# Designing a minibinder against a conifer UspA domain

An exposed β-strand edge poses a double chemical problem. Its backbone offers hydrogen bonds that demand precise alignment, while the surrounding side chains form an uneven surface of nonpolar and polar groups. Here a 74-residue minibinder meets such a site on a UspA domain-containing protein from Conifers II. All structures and effects described are computational predictions, not measurements.

Target sequence, possibly one domain of the protein: MMEGVKGRRVLVAVDVSEQSMHALKWAVDNLQLSSADTLILCHAKRLPAAYEGLGGPGFLLTPEVSLSLEKYVDRIAEDVMNKAREICSGSQVKVEEEIVKGDARESLCEAVQKFEADFLVIGSHGYGTIKRSFLGSVSDYCAHHAKCPVLIVKKPHHH

Starting binder: MSLEIIEEKEEGEGFKPKNPGLEAIILVARSDEDVRKLLSILEKLKNEDYNVQVILYDKDGNKVRSYSLKVRKR

Co-folded model of the target and the binder:
């Protein structure tokens, strides 16, 4: 009877930031991922700010502007996945790509359960966060709320 | 490979690596089994000294304990 080797399902949060791509490369280089494992590349596609703040005074979102923002967000997601896929290309690990919508904090914690991740890998900061804090808001939120172990990888200072 | 814990310090708030050129890894776990899984990953790291923070949370999301470790590969 062959031993049932159940691979690990590792969810890696990715965005345009160097920190997220560094965390992904770290995972590929250090977790000894095999063909029995699954690496889940997860990008939270943030809806345009106008959708999240719709109804505020003095702002009007036309269908043309809305469509343009959606296409922009989609192109960013595609670029993120292209870069992430390239980082994974030398590994034998199975790769799944998942795009979730909404606030990255809540979306990534929900993704952990939805995609049955055994643990989450995330960079210390994401795109657009202020670098003075040790953790960005997304990584801090996931550390407190994710229902699996969390590895937060911080890129060394640029020396 | 073996890991050597060089420094252990109880942390109250915020992790700040002592050697900023070293990669920092924060391990967040909610059970002893989670801790064992994460530590086995550290034992297999191939390359560099790491600043590691281990944070244990209970089921309600309260921080129970944290450690700041410096791990050396030699």
């Amino acid at each position: 009877m062959m031993e049932g080797v159940k691979g690990r399902r590792v969810l890696v949060a990715v965005d345009v930031s160097e920190q997220s791509m560094h965390a992904l490369k770290w995972a590929v280089d250090n977790l000894q991922l095999s063909s029995a494992d699954t690496l889940i590349l997860c990008h939270a596609k943030r809806l345009p700010a106008a959708y999240e703040g719709l109804g505020g005074p003095g702002f009007l979102l036309t269908p043309e502007v809305s469509l343009s923002l959606e296409k922009y967000v989609d192109r960013i997601a595609e670029d993120v996945m292209n870069k992430a896929r390239e980082i994974c290309s030398g590994s034998q690990v199975k790769v799944e790509e998942e795009i979730v919508k909404g606030d990255a904090r809540e979306s990534l914690c929900e993704a952990v359960q939805k995609f049955e991740a055994d643990f989450l890998v995330i960079g210390s900061h994401g795109y657009g966060t202020i670098k003075r804090s040790f953790l960005g808001s997304v990584s801090d939120y996931c550390a407190h709320h994710a229902k699996c172990p969390v590895l937060i990888v911080k890129k060394p200072h640029h020396h | 490979m073996s890991l050597e814990i060089i420094e252990e310090k109880e942390e109250g708030e915020g992790f700040k690596p002592k050697n900023p050129g070293l990669e920092a890894i924060i391990l967040v776990a909610r059970s002893d089994e989670d801790v064992r899984k994460l530590l086995s990953i550290l034992e297999k790291l191939k390359n560099e000294d790491y600043n590691v923070q281990v944070i244990l949370y209970d089921k309600d999301g309260n921080k129970v304990r944290s450690y700041s470790l410096k791990v050396r590969k030699r």

The binder's first strand pairs with the target through backbone hydrogen bonds from Ala24, Ile26 and Val28 to target Lys154, Ile152 and Val150, respectively. Its first helix lies across target Pro149, Leu151, Phe119, Leu31 and Trp26.

Each mutant is built on and compared with the reference, the best design so far. Target residues are always marked as such, and all others belong to the binder.

## p.Ala24Ser

Predicted affinity rises sharply with serine in place of Ala24. This first-strand residue keeps its backbone hydrogen bond to target Lys154, but its packing shifts from that lysine to target Phe134. Nearby, Glu23 gains a hydrogen bond to target His22, and Ile25 settles against target Leu151 and Val153. The small replacement may help seat the whole segment. This mutant becomes the reference.

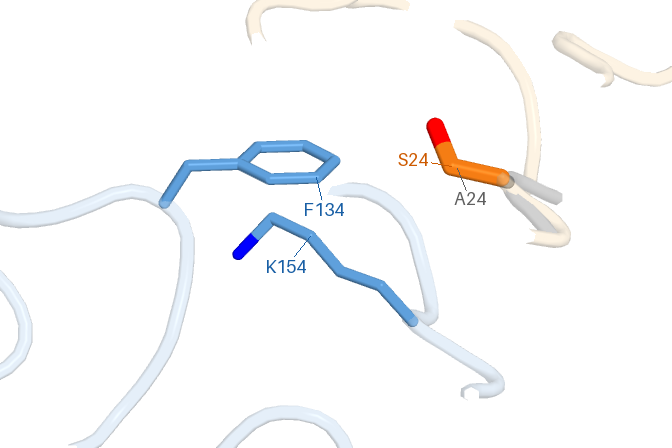
The p.Ala24Ser site with target Phe134 and Lys154, showing the old side chain in gray, the new in orange and target residues in blue. Here and below, any dashes link polar atoms that lie close in one sampled model; the text follows the consensus of the predictions, so the two can differ.

## p.Lys59Leu

Replacing Lys59 with leucine leaves predicted affinity about the same. Neither side chain makes lasting contact with the target from this loop, which probably explains why removing the charge matters so little. The reference keeps lysine.

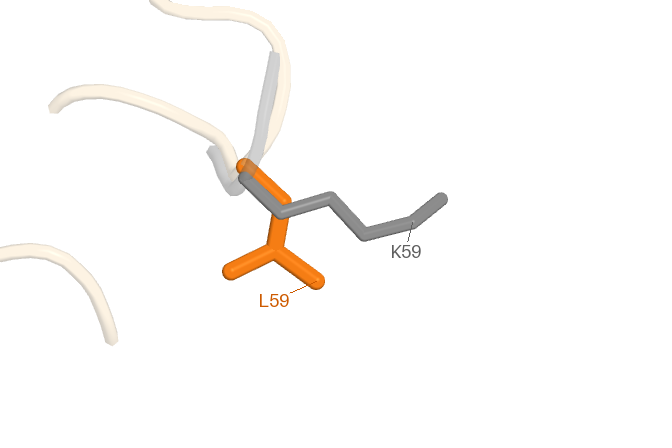
The p.Lys59Leu site, with no target residue near enough to draw.

## p.Ile41Asn

With asparagine at helix position 41, predicted affinity falls. Isoleucine rests against target Leu31 and Phe119, whereas asparagine keeps only the latter contact and hydrogen-bonds to target Arg8. An amide must shed water to enter an interface, and the new bond may not repay that cost. Ile41 stays.

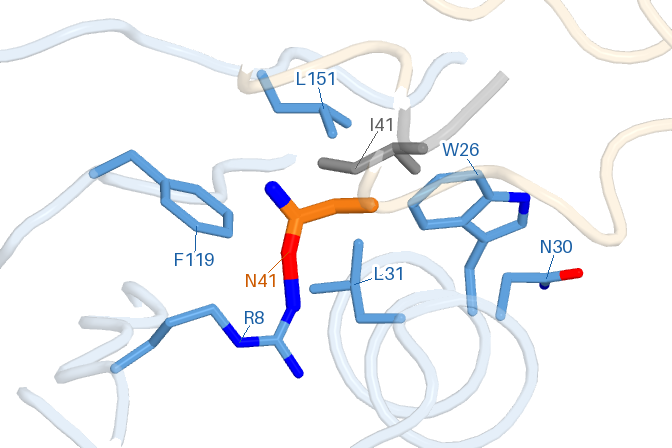
The p.Ile41Asn site among target Arg8, Leu31 and Phe119.

## p.Leu22Asp/p.Glu23Ser/p.Ser24Gly

These replacements at the entrance to the first strand make predicted affinity fall steeply. In the reference, Leu22 grazes target Pro156, Glu23 hydrogen-bonds to target His22, and Ser24 pairs with target Lys154. The mutant cannot be placed reliably, so its contacts are unknown. A shorter side chain at 23 and a flexible glycine at 24 could loosen the segment, but their effects cannot be separated.

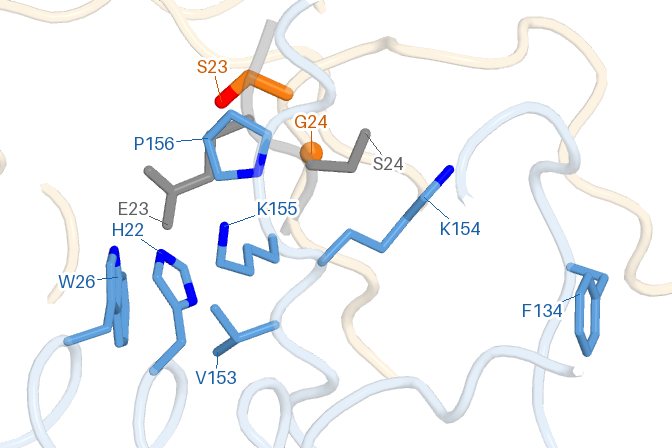
The p.Glu23Ser/p.Ser24Gly replacements near target His22, Phe134, Lys154 and Pro156.

## p.Leu22Phe/p.Tyr50His

A large fall in predicted affinity follows this pair. Loop residue 22 still only brushes target Pro156. On the second strand, His50 preserves tyrosine's hydrogen bond to target Trp26 and adds packing there, so the local contacts do not explain the result. Farther away, Phe15 and Pro17 lose their hold on the target's Phe134–Leu135 loop, which may contribute. Neither replacement is kept.

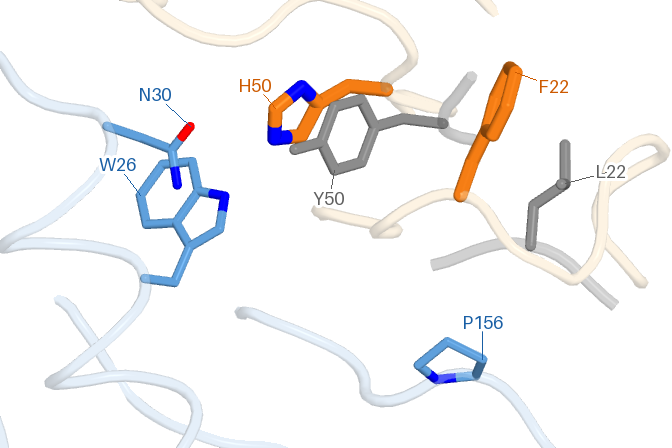
The p.Leu22Phe/p.Tyr50His replacements with target Trp26, Asn30 and Pro156.

## p.Gly21Thr/p.Ile26Arg

Threonine at 21 and arginine at 26 send predicted affinity sharply down, leaving no trustworthy binding arrangement. Loop residue Gly21 hardly reaches the target, but Ile26 sits midway along the paired strand, against target Phe134 and Ile152. Putting a charge into that nonpolar patch is a plausible cause, although losing glycine's flexibility could also matter.

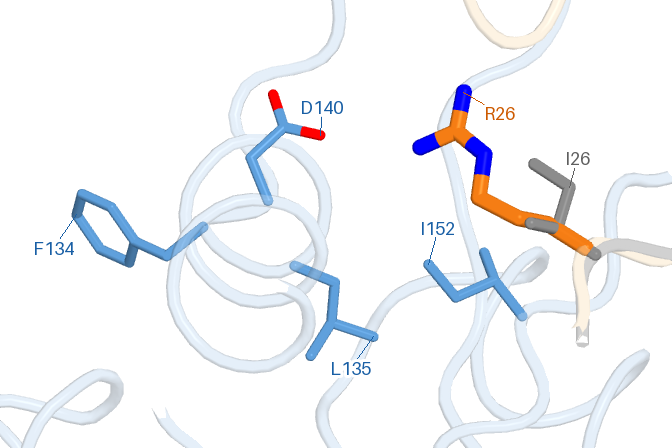
The p.Ile26Arg site with target Phe134, Leu135, Asp140 and Ile152.

## p.Leu38Met/p.Leu45Gly/p.Tyr50Leu

Predicted affinity rises when these replacements are combined. In the helix, Leu38 contacts target Pro149, while the longer, flexible methionine also reaches target Phe119 and Leu151. Gly45 gives up leucine's packing against target Trp26 and Asn30, and Leu50 loses tyrosine's hydrogen bond to that tryptophan, but Leu42 now meets its ring. The helix may fit the nonpolar surface better overall, though no single replacement can take the credit. All three enter the reference.

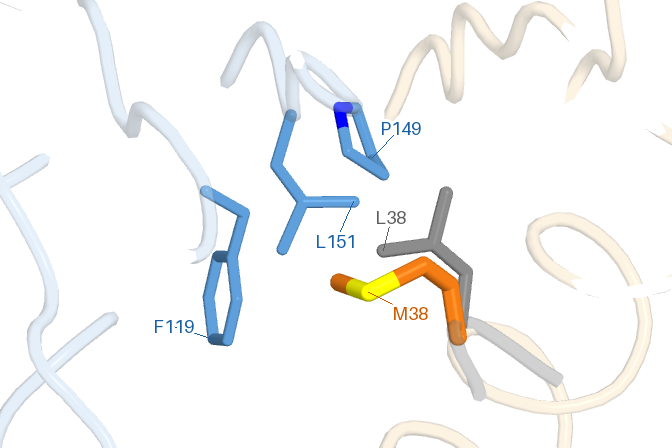
The p.Leu38Met site with target Phe119, Pro149 and Leu151.

## p.Gly21Ala/p.Val28Leu/p.Asp34Glu

For this combination, predicted affinity falls. Contacts at 21 and 34 are unchanged. Leu28 preserves strand pairing but trades valine's packing against target Ala143 for target Ser139, Val150 and Ile152. Meanwhile, Arg30 shifts its hydrogen bonding from the backbone of target His144 and Ala146 to that of target Lys147, and Tyr57 loses its bond to target His144. Extra bulk at 28 may disturb this polar network.

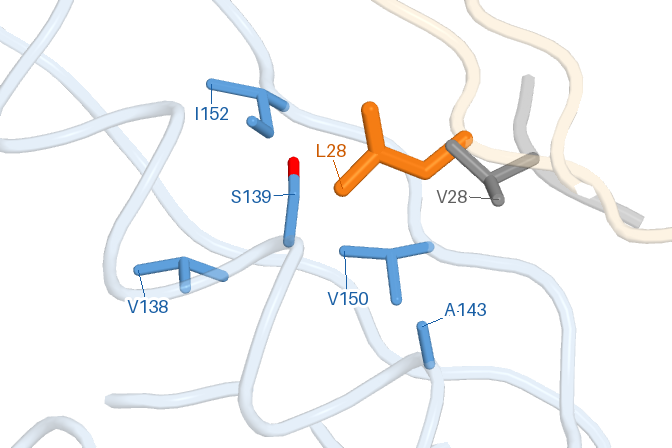
The p.Val28Leu site with target Ser139, Ala143, Val150 and Ile152.

## p.Ile41Tyr

Predicted affinity holds steady with tyrosine at 41. The ring retains contact with target Phe119 and exchanges target Leu31 for target Arg8, while Arg30 loses its bond to target Ala146. A broad aromatic surface appears to be an adequate substitute for isoleucine, which remains in the reference.

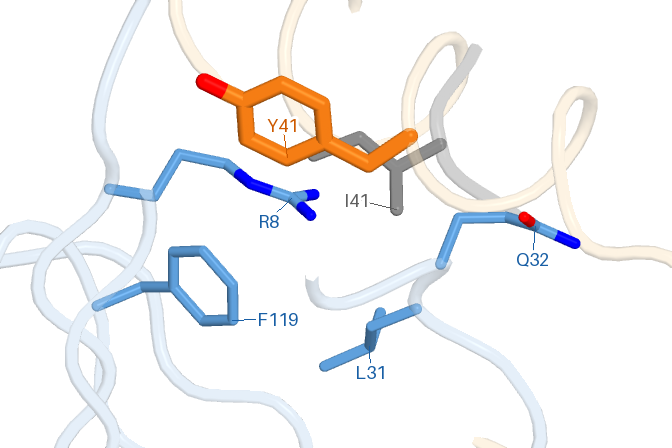
The p.Ile41Tyr site with target Arg8, Leu31 and Phe119.

## p.Ile41Asp/p.Lys46His

Aspartate at 41 with histidine at 46 brings a fall in predicted affinity. Asp41 forms a salt bridge with target Arg8 but abandons target Leu31 and Phe119. In the following loop, His46 loses lysine's packing and backbone hydrogen bond with target Asn30. Charge pairing competes with hydration, and here it apparently fails to offset the combined losses.

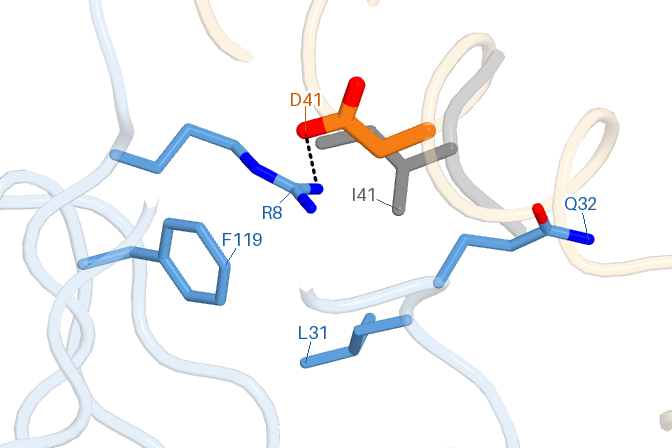
The p.Ile41Asp site with target Arg8, Leu31 and Phe119.

## p.Leu42Gln/p.Gly45Val/p.Lys46Tyr

Predicted affinity falls heavily after these replacements around the helix end. In the reference, Leu42 lies against target Trp26, Gly45 skims the surface, and Lys46 engages target Asn30. The mutant's placement is too uncertain to interpret. Polar glutamine could weaken the tryptophan contact, or the bulkier neighbors could crowd the interface.

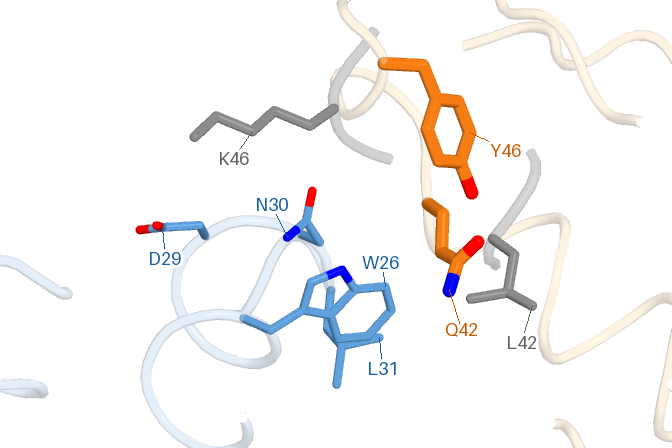
The p.Leu42Gln/p.Lys46Tyr replacements near target Trp26, Asn30 and Leu31.

## p.Asp34Arg/p.Gly45Asn

With arginine at 34 and asparagine at 45, predicted affinity falls. Helix residue 34 still touches target Pro149 despite the charge reversal, and Asn45 adds a hydrogen bond to target Asn30. Arg30 loses its bond to target Ala146, but that loss is tolerated in p.Ile41Tyr, so the contacts offer no clear explanation.

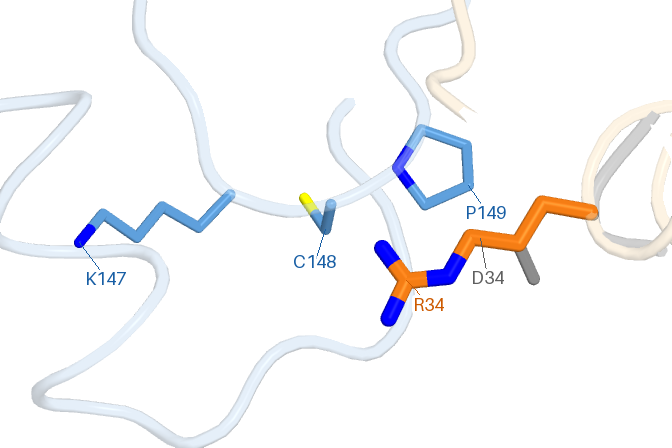
The p.Asp34Arg site beside target Lys147, Cys148 and Pro149.

## p.Leu22Met/p.Leu42Val/p.Leu50Met

Together these replacements leave predicted affinity essentially unchanged. Residue 22 stays peripheral. The shorter Val42 largely withdraws from target Trp26, while Met50 makes fuller contact with that ring than leucine does. One nonpolar contact may compensate for the other. The reference stands.

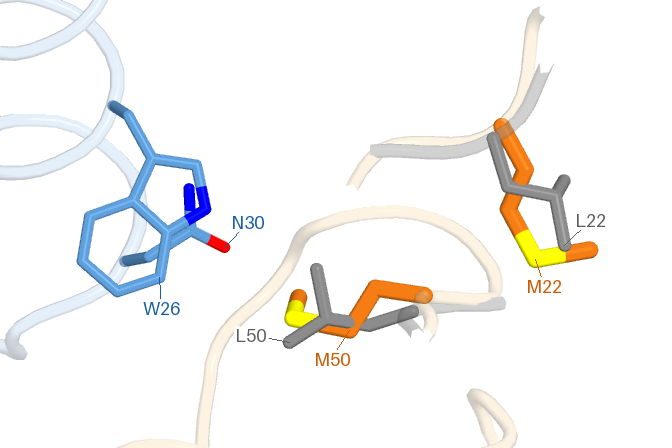
The p.Leu22Met/p.Leu50Met replacements with target Trp26 and Asn30.

## p.Ile41Ser

Serine at 41 makes predicted affinity fall sharply. It hydrogen-bonds to target Arg8, but isoleucine's packing against target Leu31 and Phe119 disappears, and Met38 loses target Pro149. Taken with the asparagine, aspartate and tyrosine mutants, this suggests that substantial nonpolar surface matters more here than a polar bond to the target's arginine.

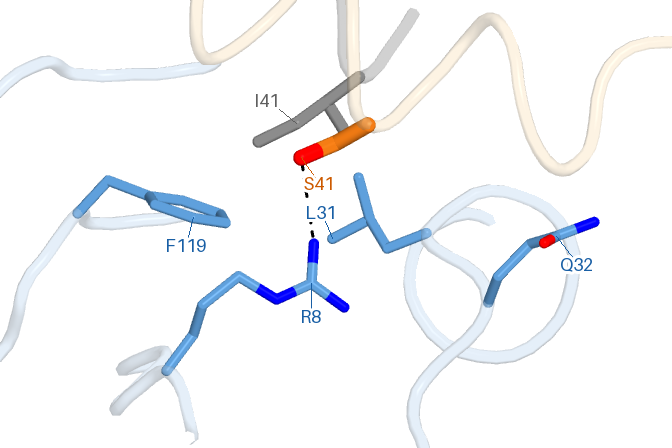
The p.Ile41Ser site with target Arg8, Leu31 and Phe119.

## p.Arg30Tyr/p.Leu42Gln/p.Lys44Arg

Predicted affinity falls far below the reference for this mutant, and no dependable complex emerges. Tyrosine is unlikely to reproduce the way Arg30 donates hydrogen bonds to the backbone of target His144 and Ala146. Glutamine again replaces the leucine that covers target Trp26, while Lys44 has only glancing contact with target Gln32 to lose. The first two replacements are the likelier causes, but neither is tested alone.

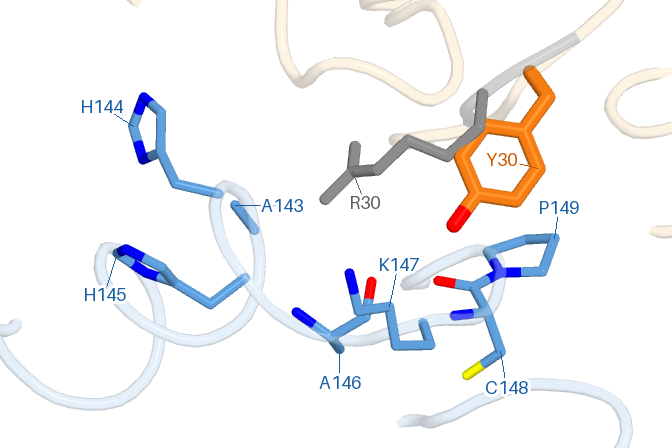
The p.Arg30Tyr site along the target segment from Ala143 to Pro149.

## p.Phe15Met/p.Glu23Gln

With these two loop replacements, predicted affinity rises. Met15 gives up phenylalanine's faint contact with target Phe134. Gln23 keeps the hydrogen bond to target His22, moves its packing from target Pro156 to target Trp26, and adds a bond to the backbone of target Lys154. Leu42 also reaches target Leu151. Unlike glutamate, glutamine can both donate and accept side-chain hydrogen bonds, which may suit this spot, although its contribution is not isolated. Both replacements are carried forward.

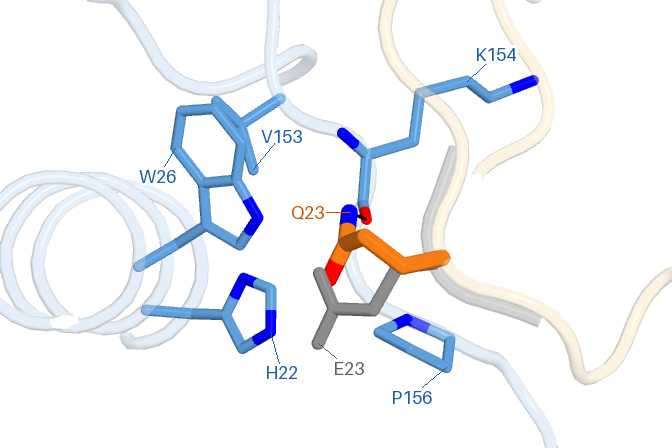
The p.Glu23Gln site with target His22, Trp26, Lys154 and Pro156.

## p.Lys37Trp

Predicted affinity falls when tryptophan replaces Lys37. The lysine has no persistent target contact, whereas the new ring reaches from the helix to target Arg8 and Phe119. Although the first strand gains some packing too, Leu27 loses target Leu151, Met38 loses target Pro149, and Arg30 loses its bond to target His144. The large ring may gain its place by displacing more useful interactions.

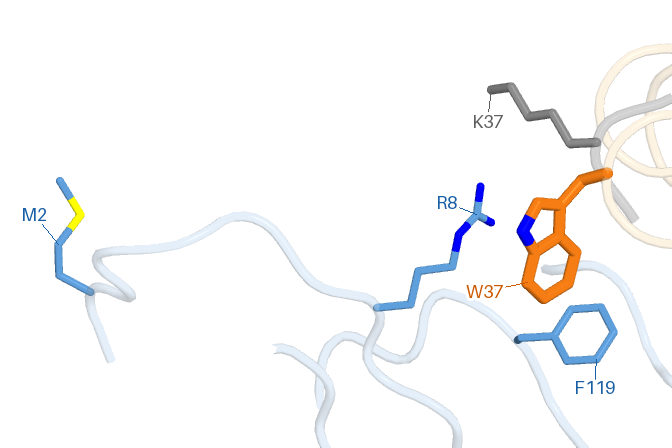
The p.Lys37Trp site with target Met2, Arg8 and Phe119.

## p.Ser24Pro

Proline at 24 produces no appreciable change in predicted affinity. It retains serine's packing and backbone hydrogen bond with target Lys154 and also touches target Lys155 and Pro156. Proline lacks an amide hydrogen, but its carbonyl can still accept a bond, which may explain its tolerance at the start of the strand. The reference keeps serine.

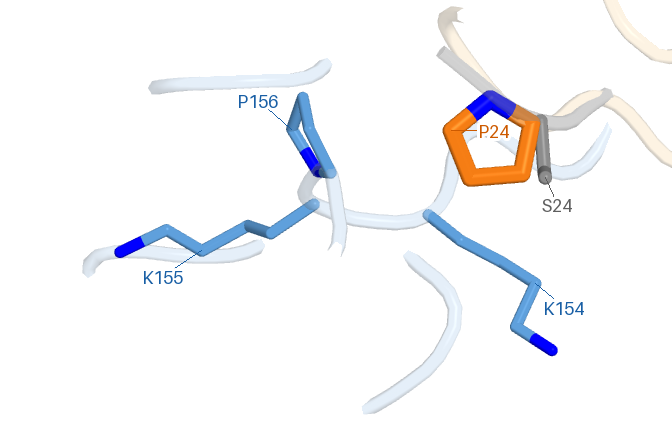
The p.Ser24Pro site beside target Lys154, Lys155 and Pro156.

## p.Gln23Ser/p.Ser24Gly/p.Asp49Tyr

A steep fall in predicted affinity accompanies these replacements. Ser23 loses glutamine's contacts with target His22, Trp26 and Lys154 and merely grazes target Pro156. Gly24 keeps its backbone bond to target Lys154 but loses the packing, and loop residue 49 has no stable contact before or after. The same serine–glycine pair appears in an earlier steep fall, suggesting that this segment needs reach or rigidity.

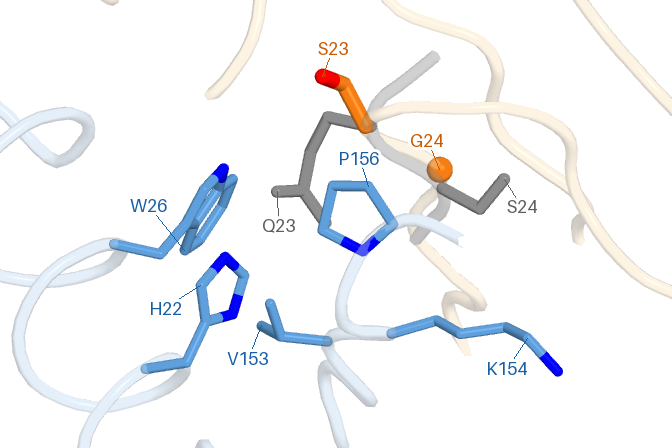
The p.Gln23Ser/p.Ser24Gly replacements near target His22, Trp26, Lys154 and Pro156.

## The resulting design and what the target favors

The best design overall is p.Phe15Met/p.Glu23Gln/p.Ala24Ser/p.Leu38Met/p.Leu45Gly/p.Tyr50Leu. Its predicted affinity is far above that of the starting binder, and its interface is modelled with confidence.

Final binder: MSLEIIEEKEEGEGMKPKNPGLQSIILVARSDEDVRKMLSILEKGKNEDLNVQVILYDKDGNKVRSYSLKVRKR

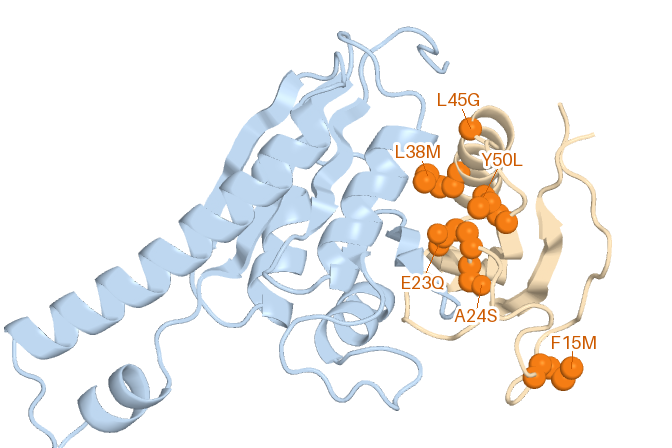
The whole final complex, with the target in pale blue, the binder in pale orange and side chains that differ from the start as orange spheres.

The predictions favor a strand that pairs through positions 24, 26 and 28 with target Lys154, Ile152 and Val150. Serine is preferred to alanine at 24, and proline does about as well as serine. Nonpolar side chains from Ile25 to Val28 supply the packing, with Ile26 against target Phe134 and Ile152 and compact Val28 against target Ala143.

Beside the strand, they favor a nonpolar helix face: Met38 across target Phe119, Pro149 and Leu151, isoleucine or tyrosine at 41 against target Phe119, and Leu42 on target Trp26. Long polar side chains suit the ends of the strand, where Gln23 bonds to target His22 and Lys154, and Arg30 to the backbone of target His144 and Ala146. Tyr57 adds both packing and a hydrogen bond at target His144.

The predictions argue against small polar residues at 41 and tryptophan at 37. Less certainly, because the evidence comes from combined replacements, they disfavor serine–glycine at 23–24, arginine at 26, leucine at 28, tyrosine at 30 and glutamine at 42. An added contact is no guarantee of higher predicted affinity, and each one has to be weighed against the packing and hydrogen bonds it displaces.